Interviewer: The target is a putative glutaredoxin from Stutzerimonas stutzeri: MTFVVYGTAACANCKALVSMAKARGIEPVYHLIDSDPALYDQFRELADLNFGLGATVQLPFVVVTGKDVSSVHTGIQGGMEALKFYQSIKE

The starting binder is an antibody Fv, numbered sequentially along each chain: VH: EVQLLESGGGLVQPGGSLRLTCATSGFKISLHAMSWVRQAPGKGLEWVSSYGQMDSNTYYADSVKGRFTISRDNSKSTLSLHMNSLRAEDSALYFCAKASPEVPSHPIFGSWGQGTLVTVSS VL: DIQMTQSPSTLSASVGDRVTITCRASQSISRLLAWYQQKPGKAPKLLIYTASRLESGVPSRFSGSGSGTEFTLTISSLQPDDFATYYCQHLGKNTVTFGQGTKVEIK

Where do they meet?

Designer: Heavy Leu31 and Met54 lie against the target helix carrying Phe85 and Ser88. The third heavy loop follows the target strand from Val69 to Val72 and reaches Asn50 on another helix, where the light chain meets target Glu45 and Leu49. Nothing here is measured; every structure and outcome is a prediction.

Interviewer: Does heavy P104M/H106N with light S30Y leave affinity intact?

Designer: Yes, predicted affinity is about the same, so the starting design remains the incumbent. Heavy Met104 trades proline's contacts with target Ser70, Ser71 and Val72 for Leu49, and heavy Asn106 loses a hydrogen bond to target Asn50. Light Tyr30 adds packing against target Asp48, Leu49 and Leu53, which may compensate.

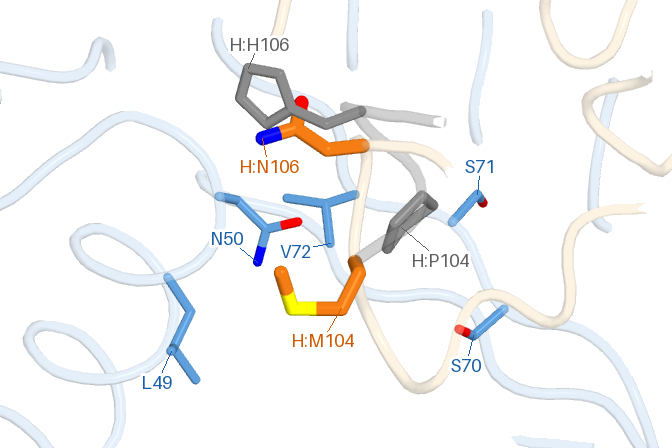
Heavy P104M/H106N near target Leu49, Asn50 and Ser70 to Val72, with old side chains gray, new ones orange and target residues blue. Only one of the repeated predictions is pictured each time, with dashes for its possible hydrogen bonds; the text follows the consensus of the predictions, so the two can differ.

Interviewer: Gain, loss or no change from heavy L31W/P107A/I108L?

Designer: A predicted gain, and this becomes the incumbent. Heavy Trp31 gives up target Val69 but covers Phe85, Ser88 and Ile89, a largely nonpolar patch that plausibly suits a broad ring. Heavy positions 107 and 108 have no lasting target contact before or after. The pose shifts: heavy Pro104 gains target Leu46 and a backbone hydrogen bond to Asn50, while heavy Lys28 and Ser105 lose hydrogen bonds. This round cannot credit any single mutation.

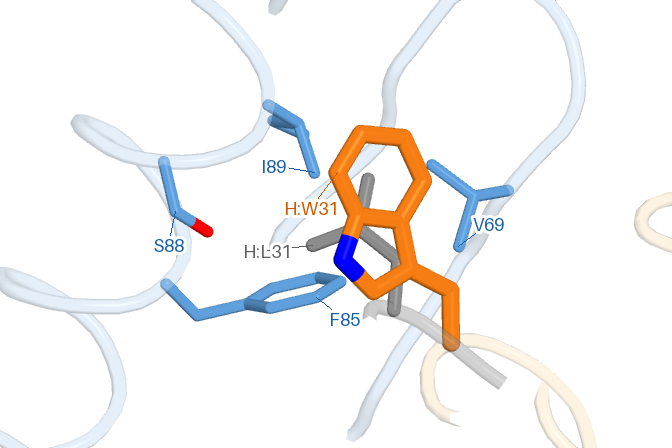
Heavy L31W near target Val69, Phe85, Ser88 and Ile89.

Interviewer: Briefly, how does heavy S105T change binding?

Designer: It leaves predicted binding about as is, and the incumbent stays. Serine only grazes target Leu49 and Asn50. Threonine, with its extra methyl group, rests against Leu49, apparently to little effect.

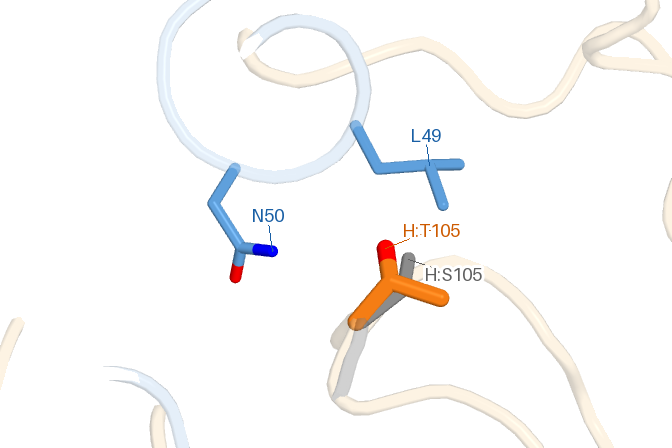
Heavy S105T near target Leu49 and Asn50.

Interviewer: Does heavy S105T with light S30N/R53N make the binder stickier?

Designer: Yes, stickier in the prediction, and all three carry forward. Heavy Thr105 again meets target Leu49. Light Asn30 hydrogen-bonds to target Asp48, whereas serine only brushed Leu53. Light position 53 has no stable contact in either design. Since S105T alone changed little, the light mutations probably matter, perhaps through that new bond.

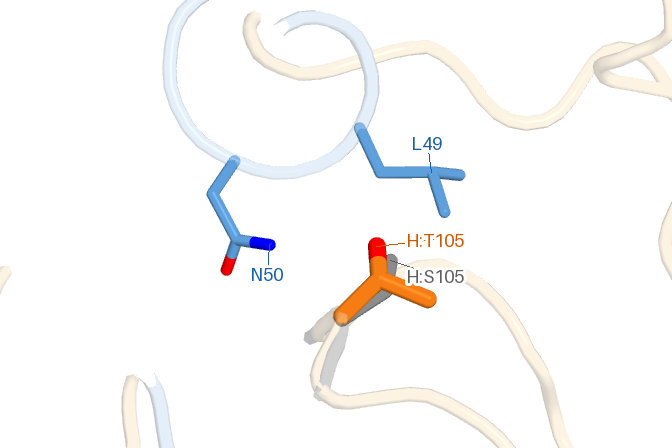
Heavy S105T beside target Leu49 and Asn50.

Interviewer: Is heavy T105F with light I29V/L32V bad news for binding?

Designer: Yes, predicted binding is far weaker. Heavy Phe105 leaves target Leu49 for Asn50 and Phe51, and the shorter light Val32 loses target Leu53. Light position 29 stays marginal. Heavy Trp31 and Pro104 also lose contacts, so the bulky ring or the shortened side chain may disturb the wider fit.

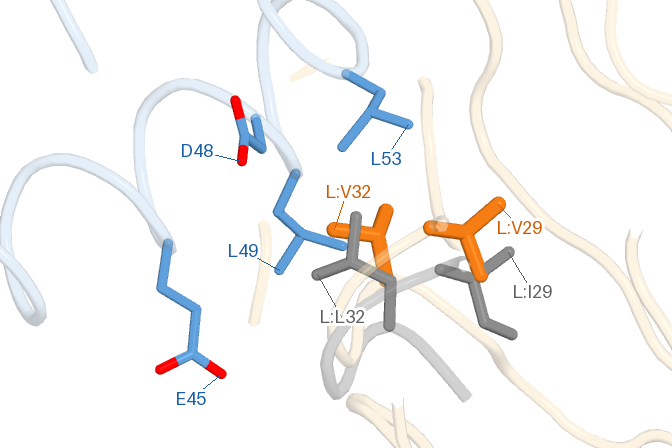
Light I29V/L32V near target Asp48, Leu49 and Leu53.

Interviewer: Does affinity survive heavy M54G/S100N with light K93R?

Designer: No, computed affinity drops sharply. Glycine at heavy 54 removes methionine's packing against target Phe85, and heavy Trp31 loses target Ser88. Light Arg93 keeps lysine's contacts with target Asn50 and Phe51, while heavy 100 stays out of steady contact. The glycine is the likeliest cause, though it is not isolated.

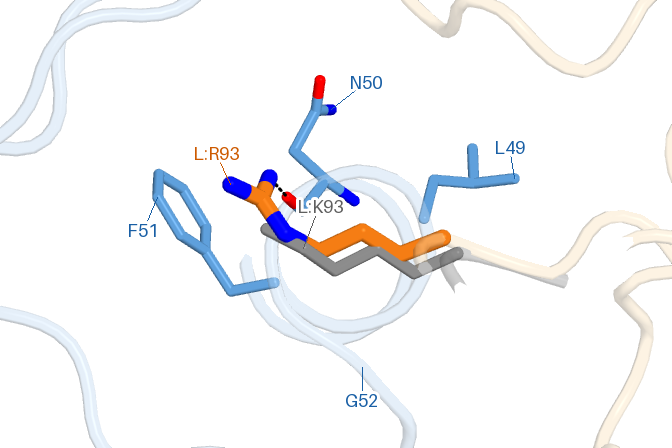
Light K93R near target Leu49, Asn50, Phe51 and Gly52.

Interviewer: Gain, loss or no change from light R31G?

Designer: A large predicted loss. Arginine forms a salt bridge with target Glu45, and glycine offers nothing in its place. This lone mutation suggests the charge pair matters, although glycine may also loosen the loop.

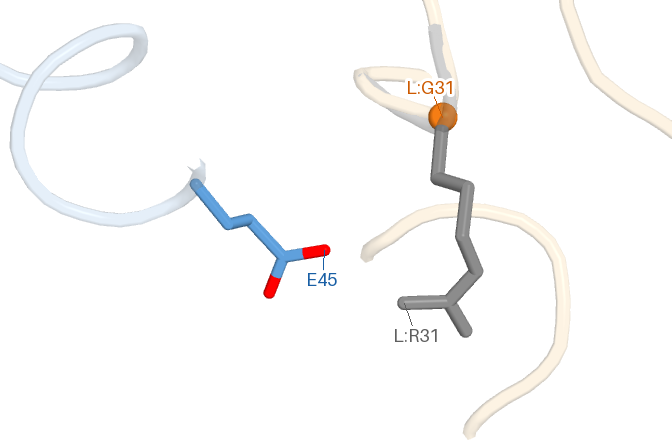
Light R31G near target Glu45.

Interviewer: What does heavy W31L do?

Designer: It erodes modelled binding severely. Leucine still touches target Phe85 and Ile89 but misses Ser88. This reversion isolates tryptophan's value, which probably lies in covering more of the helix.

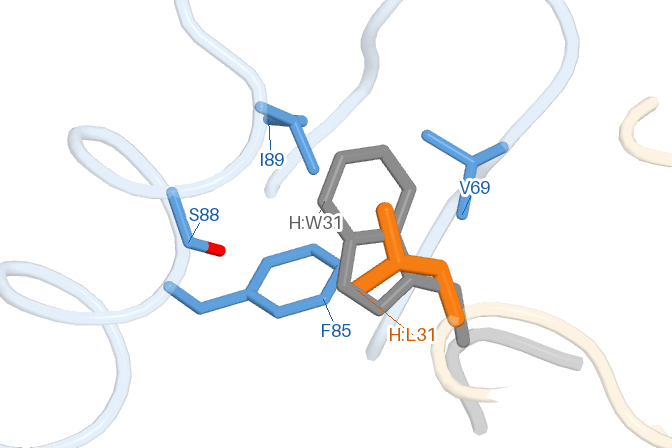
Heavy W31L near target Phe85, Ser88 and Ile89.

Interviewer: Is the binder stickier with heavy W31Y/M54F and light N30S?

Designer: No, it is predicted to be about equally sticky, so the incumbent holds. Heavy Tyr31 keeps target Phe85 and Ile89 and hydrogen-bonds to Ser88. Heavy Phe54 adds target Ser71 and His73 to its Phe85 contact, while light Ser30 forfeits the bond to target Asp48. Gains and losses may cancel.

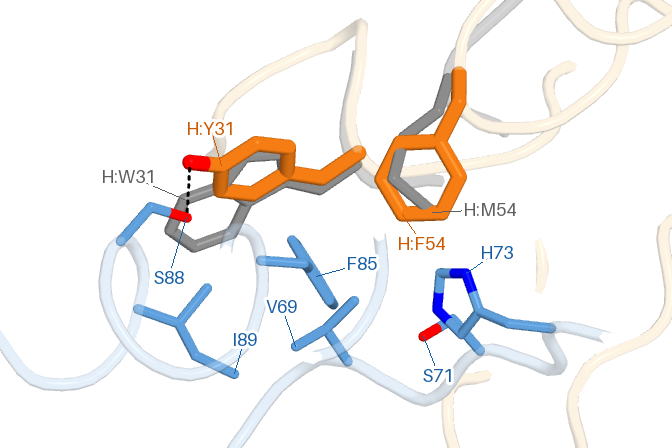
Heavy W31Y/M54F near target Ser71, His73, Phe85, Ser88 and Ile89.

Interviewer: Is heavy W31L/M54F/T105A bad news?

Designer: Yes, expected binding is weaker. Heavy Phe54 reaches target Ser71 and Phe85, but heavy Leu31 retains only Phe85. Heavy Ala105 hardly reaches target Leu49, and heavy Pro104 loses target Leu46. The smaller side chains seem to cost more than the new ring can repay.

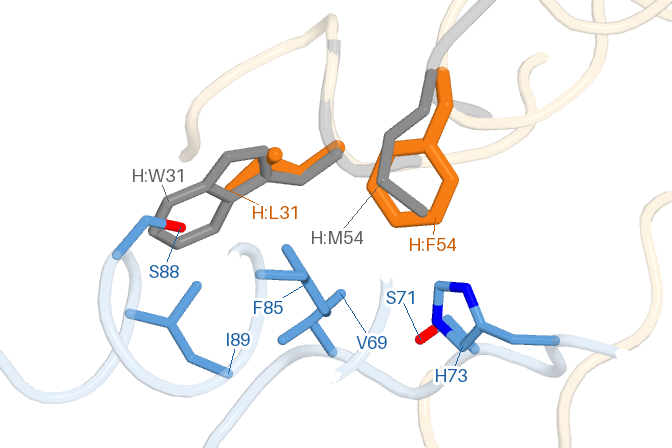
Heavy W31L/M54F near target Ser71, Phe85, Ser88 and Ile89.

Interviewer: Does heavy W31F/Q53I with light L32Y preserve affinity?

Designer: No, predicted affinity falls steeply. Heavy Phe31 exchanges target Ser88 for Val69. Heavy Ile53 touches target Phe85, but its nonpolar side chain cannot make glutamine's hydrogen bond to the Ser70 backbone. Light Tyr32 adds target Glu45 and a hydrogen bond to Asp48, yet heavy Thr105 loses target Leu49. New contacts need not replace the value of old ones.

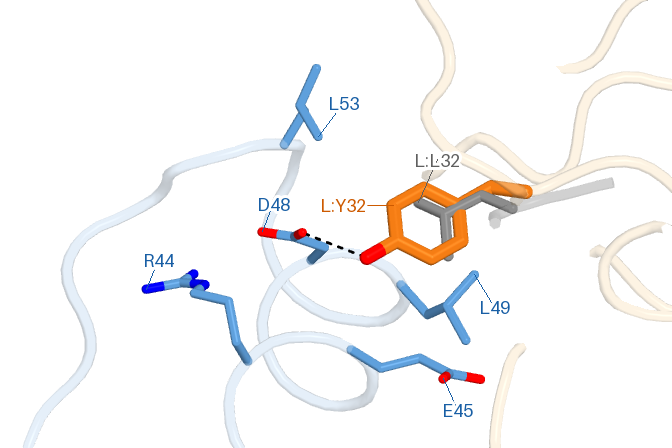
Light L32Y near target Glu45, Asp48, Leu49 and Leu53.

Interviewer: Gain, loss or no change from heavy P101I/T105I with light R31K?

Designer: A large computed loss. In the incumbent, heavy Pro101 lies against target Asp68 and Val69, heavy Thr105 meets target Leu49, and light Arg31 pairs with target Glu45. The variant cannot be placed reliably, so its contacts offer no explanation.

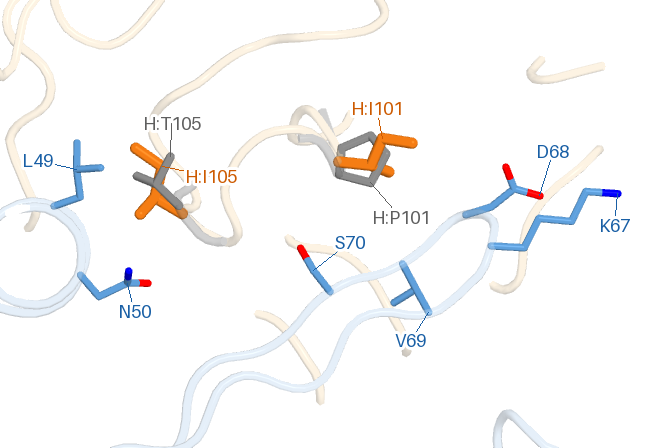
Heavy P101I/T105I with target Leu49, Asp68, Val69 and Ser70.

Interviewer: How does light R31Y change binding?

Designer: It greatly erodes predicted binding. Tyrosine lacks the positive charge for a salt bridge with target Glu45. Its own placement is uncertain, but similar results with tiny glycine and bulky tyrosine point to the missing charge pair.

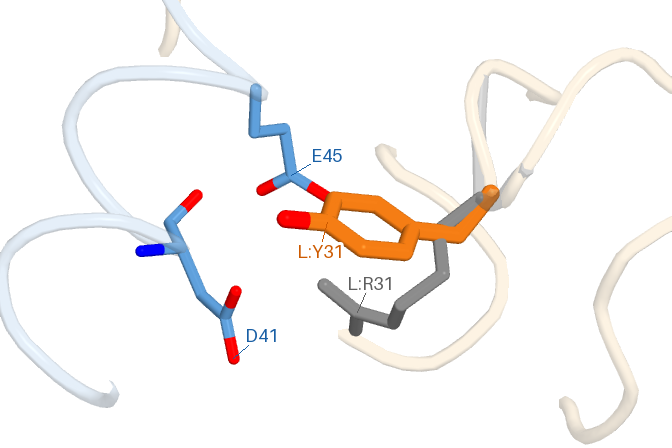
Light R31Y laid onto the incumbent's pose, with target Asp41 and Glu45.

Interviewer: Does heavy P101H/P104Y with light K93N make it stickier?

Designer: No, far less sticky in the model. Heavy His101 and light Asn93 preserve their predecessors' contacts. Heavy Tyr104 keeps only target Val72, losing Leu46, Ser70, Ser71 and the backbone bond to Asn50. Compact proline may fit between helix and strand where tyrosine cannot, though the other mutations could contribute.

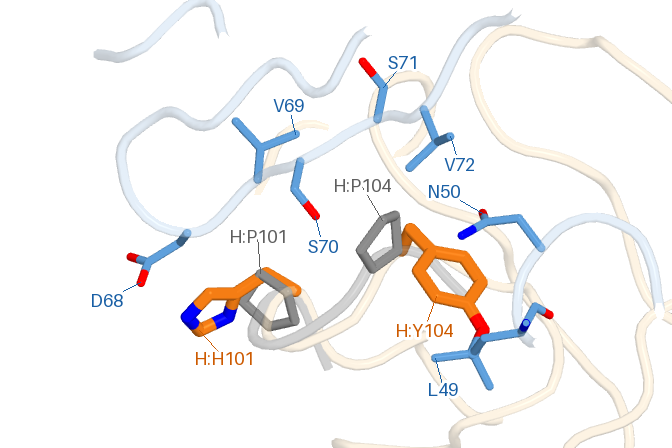
Heavy P101H/P104Y near target Asn50 and Asp68 to Val72.

Interviewer: Would heavy W31Y/M54G/T105S be bad news for binding?

Designer: Yes, very bad news by prediction. Heavy Tyr31 hydrogen-bonds to target Ser88 and heavy Ser105 still meets target Leu49, but heavy Gly54 abandons target Phe85. Both rounds containing that glycine fare badly, suggesting the position needs a side chain.

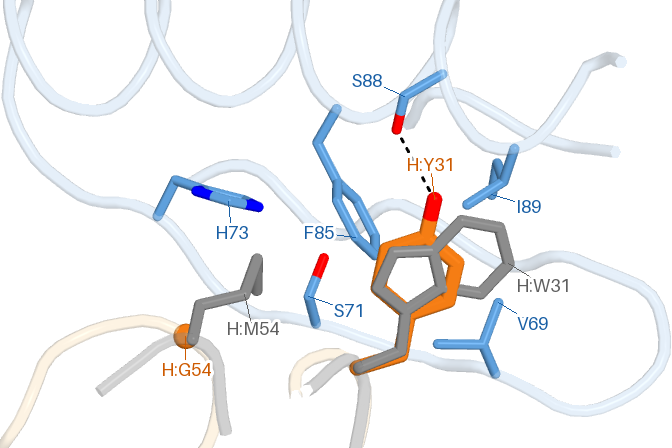
Heavy W31Y/M54G near target Phe85, Ser88 and Ile89.

Interviewer: Does heavy P104F with light L91Y/K93Q leave affinity intact?

Designer: No, expected affinity drops a long way. The mutations replace heavy Pro104 between the target's helix and strand, light Leu91 against target Leu49, and light Lys93 against target Asn50 and Phe51. The larger rings might crowd this region, but without a trustworthy pose that is conjecture.

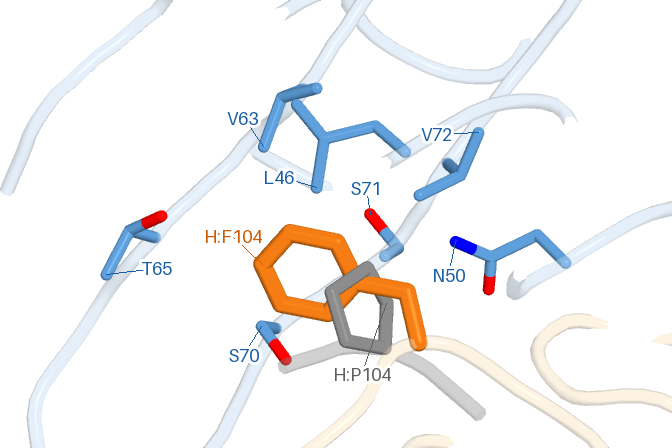
Heavy P104F with target Leu46, Asn50 and Ser70 to Val72.

Interviewer: Gain, loss or no change from heavy T105N?

Designer: A predicted loss. Asparagine keeps the contact with target Leu49 and adds a hydrogen bond to its backbone, but neighboring heavy Pro104 loses target Ser70. That disturbance, or the cost of stripping water from an amide, may outweigh the bond.

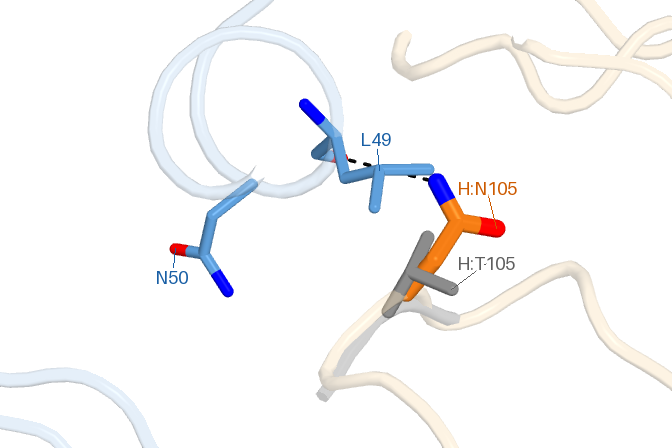
Heavy T105N near target Leu49 and Asn50.

Interviewer: Briefly, how does heavy M54F change binding?

Designer: It boosts predicted binding and joins the incumbent. Methionine reaches only target Phe85, whereas phenylalanine also meets Ser71 and His73. Its flat ring plausibly suits the aromatic neighbors on helix and strand. In earlier rounds, accompanying mutations probably masked this benefit.

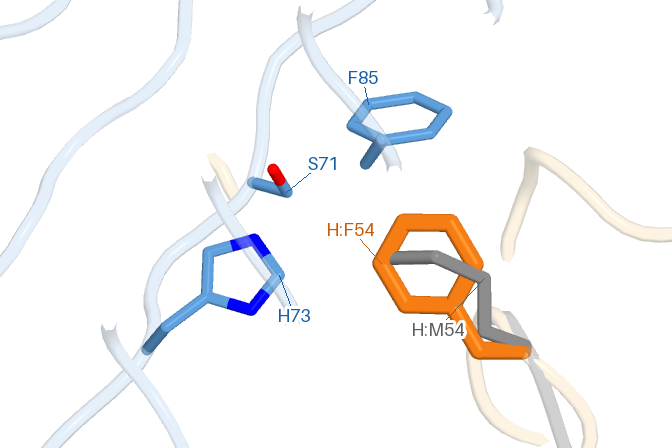
Heavy M54F near target Ser71, His73 and Phe85.

Interviewer: Which design is best overall?

Designer: The one carrying heavy L31W/M54F/S105T/P107A/I108L and light S30N/R53N. It is predicted to bind far better than the start, with a confidently modelled interface.

Its sequence is: VH: EVQLLESGGGLVQPGGSLRLTCATSGFKISWHAMSWVRQAPGKGLEWVSSYGQFDSNTYYADSVKGRFTISRDNSKSTLSLHMNSLRAEDSALYFCAKASPEVPTHALFGSWGQGTLVTVSS VL: DIQMTQSPSTLSASVGDRVTITCRASQSINRLLAWYQQKPGKAPKLLIYTASNLESGVPSRFSGSGSGTEFTLTISSLQPDDFATYYCQHLGKNTVTFGQGTKVEIK

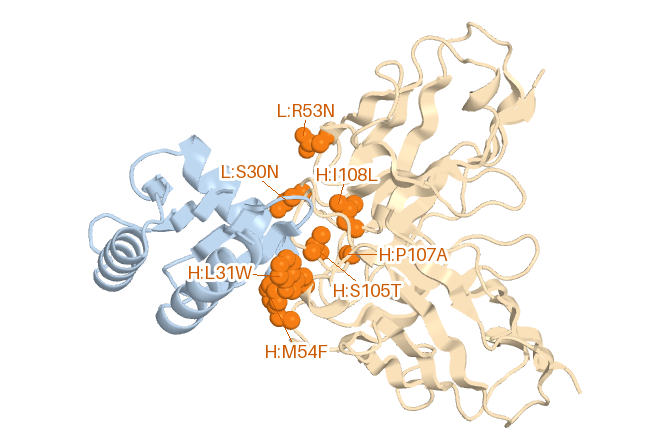
The final complex, with the target pale blue, the binder pale orange and side chains that differ from the start as orange spheres.

Interviewer: What does this target want from a binder?

Designer: The predictions favor broad aromatic side chains around target Phe85, namely tryptophan at heavy 31 and phenylalanine at heavy 54, and arginine at light 31 opposite target Glu45. Single mutations support each choice.

Less directly, they favor compact heavy Pro104 between helix and strand, hydrogen bonds from heavy Gln53 to target Ser70 and from light Asn30 to target Asp48, and modest packing around target Leu49 from heavy Thr105, light Leu32 and light Leu91.

They argue against shrinking heavy 31 to leucine, removing the charge at light 31, or placing asparagine at heavy 105. Glycine at heavy 54 and aromatic rings at heavy 104 or 105 also look risky, although those appear only alongside other mutations.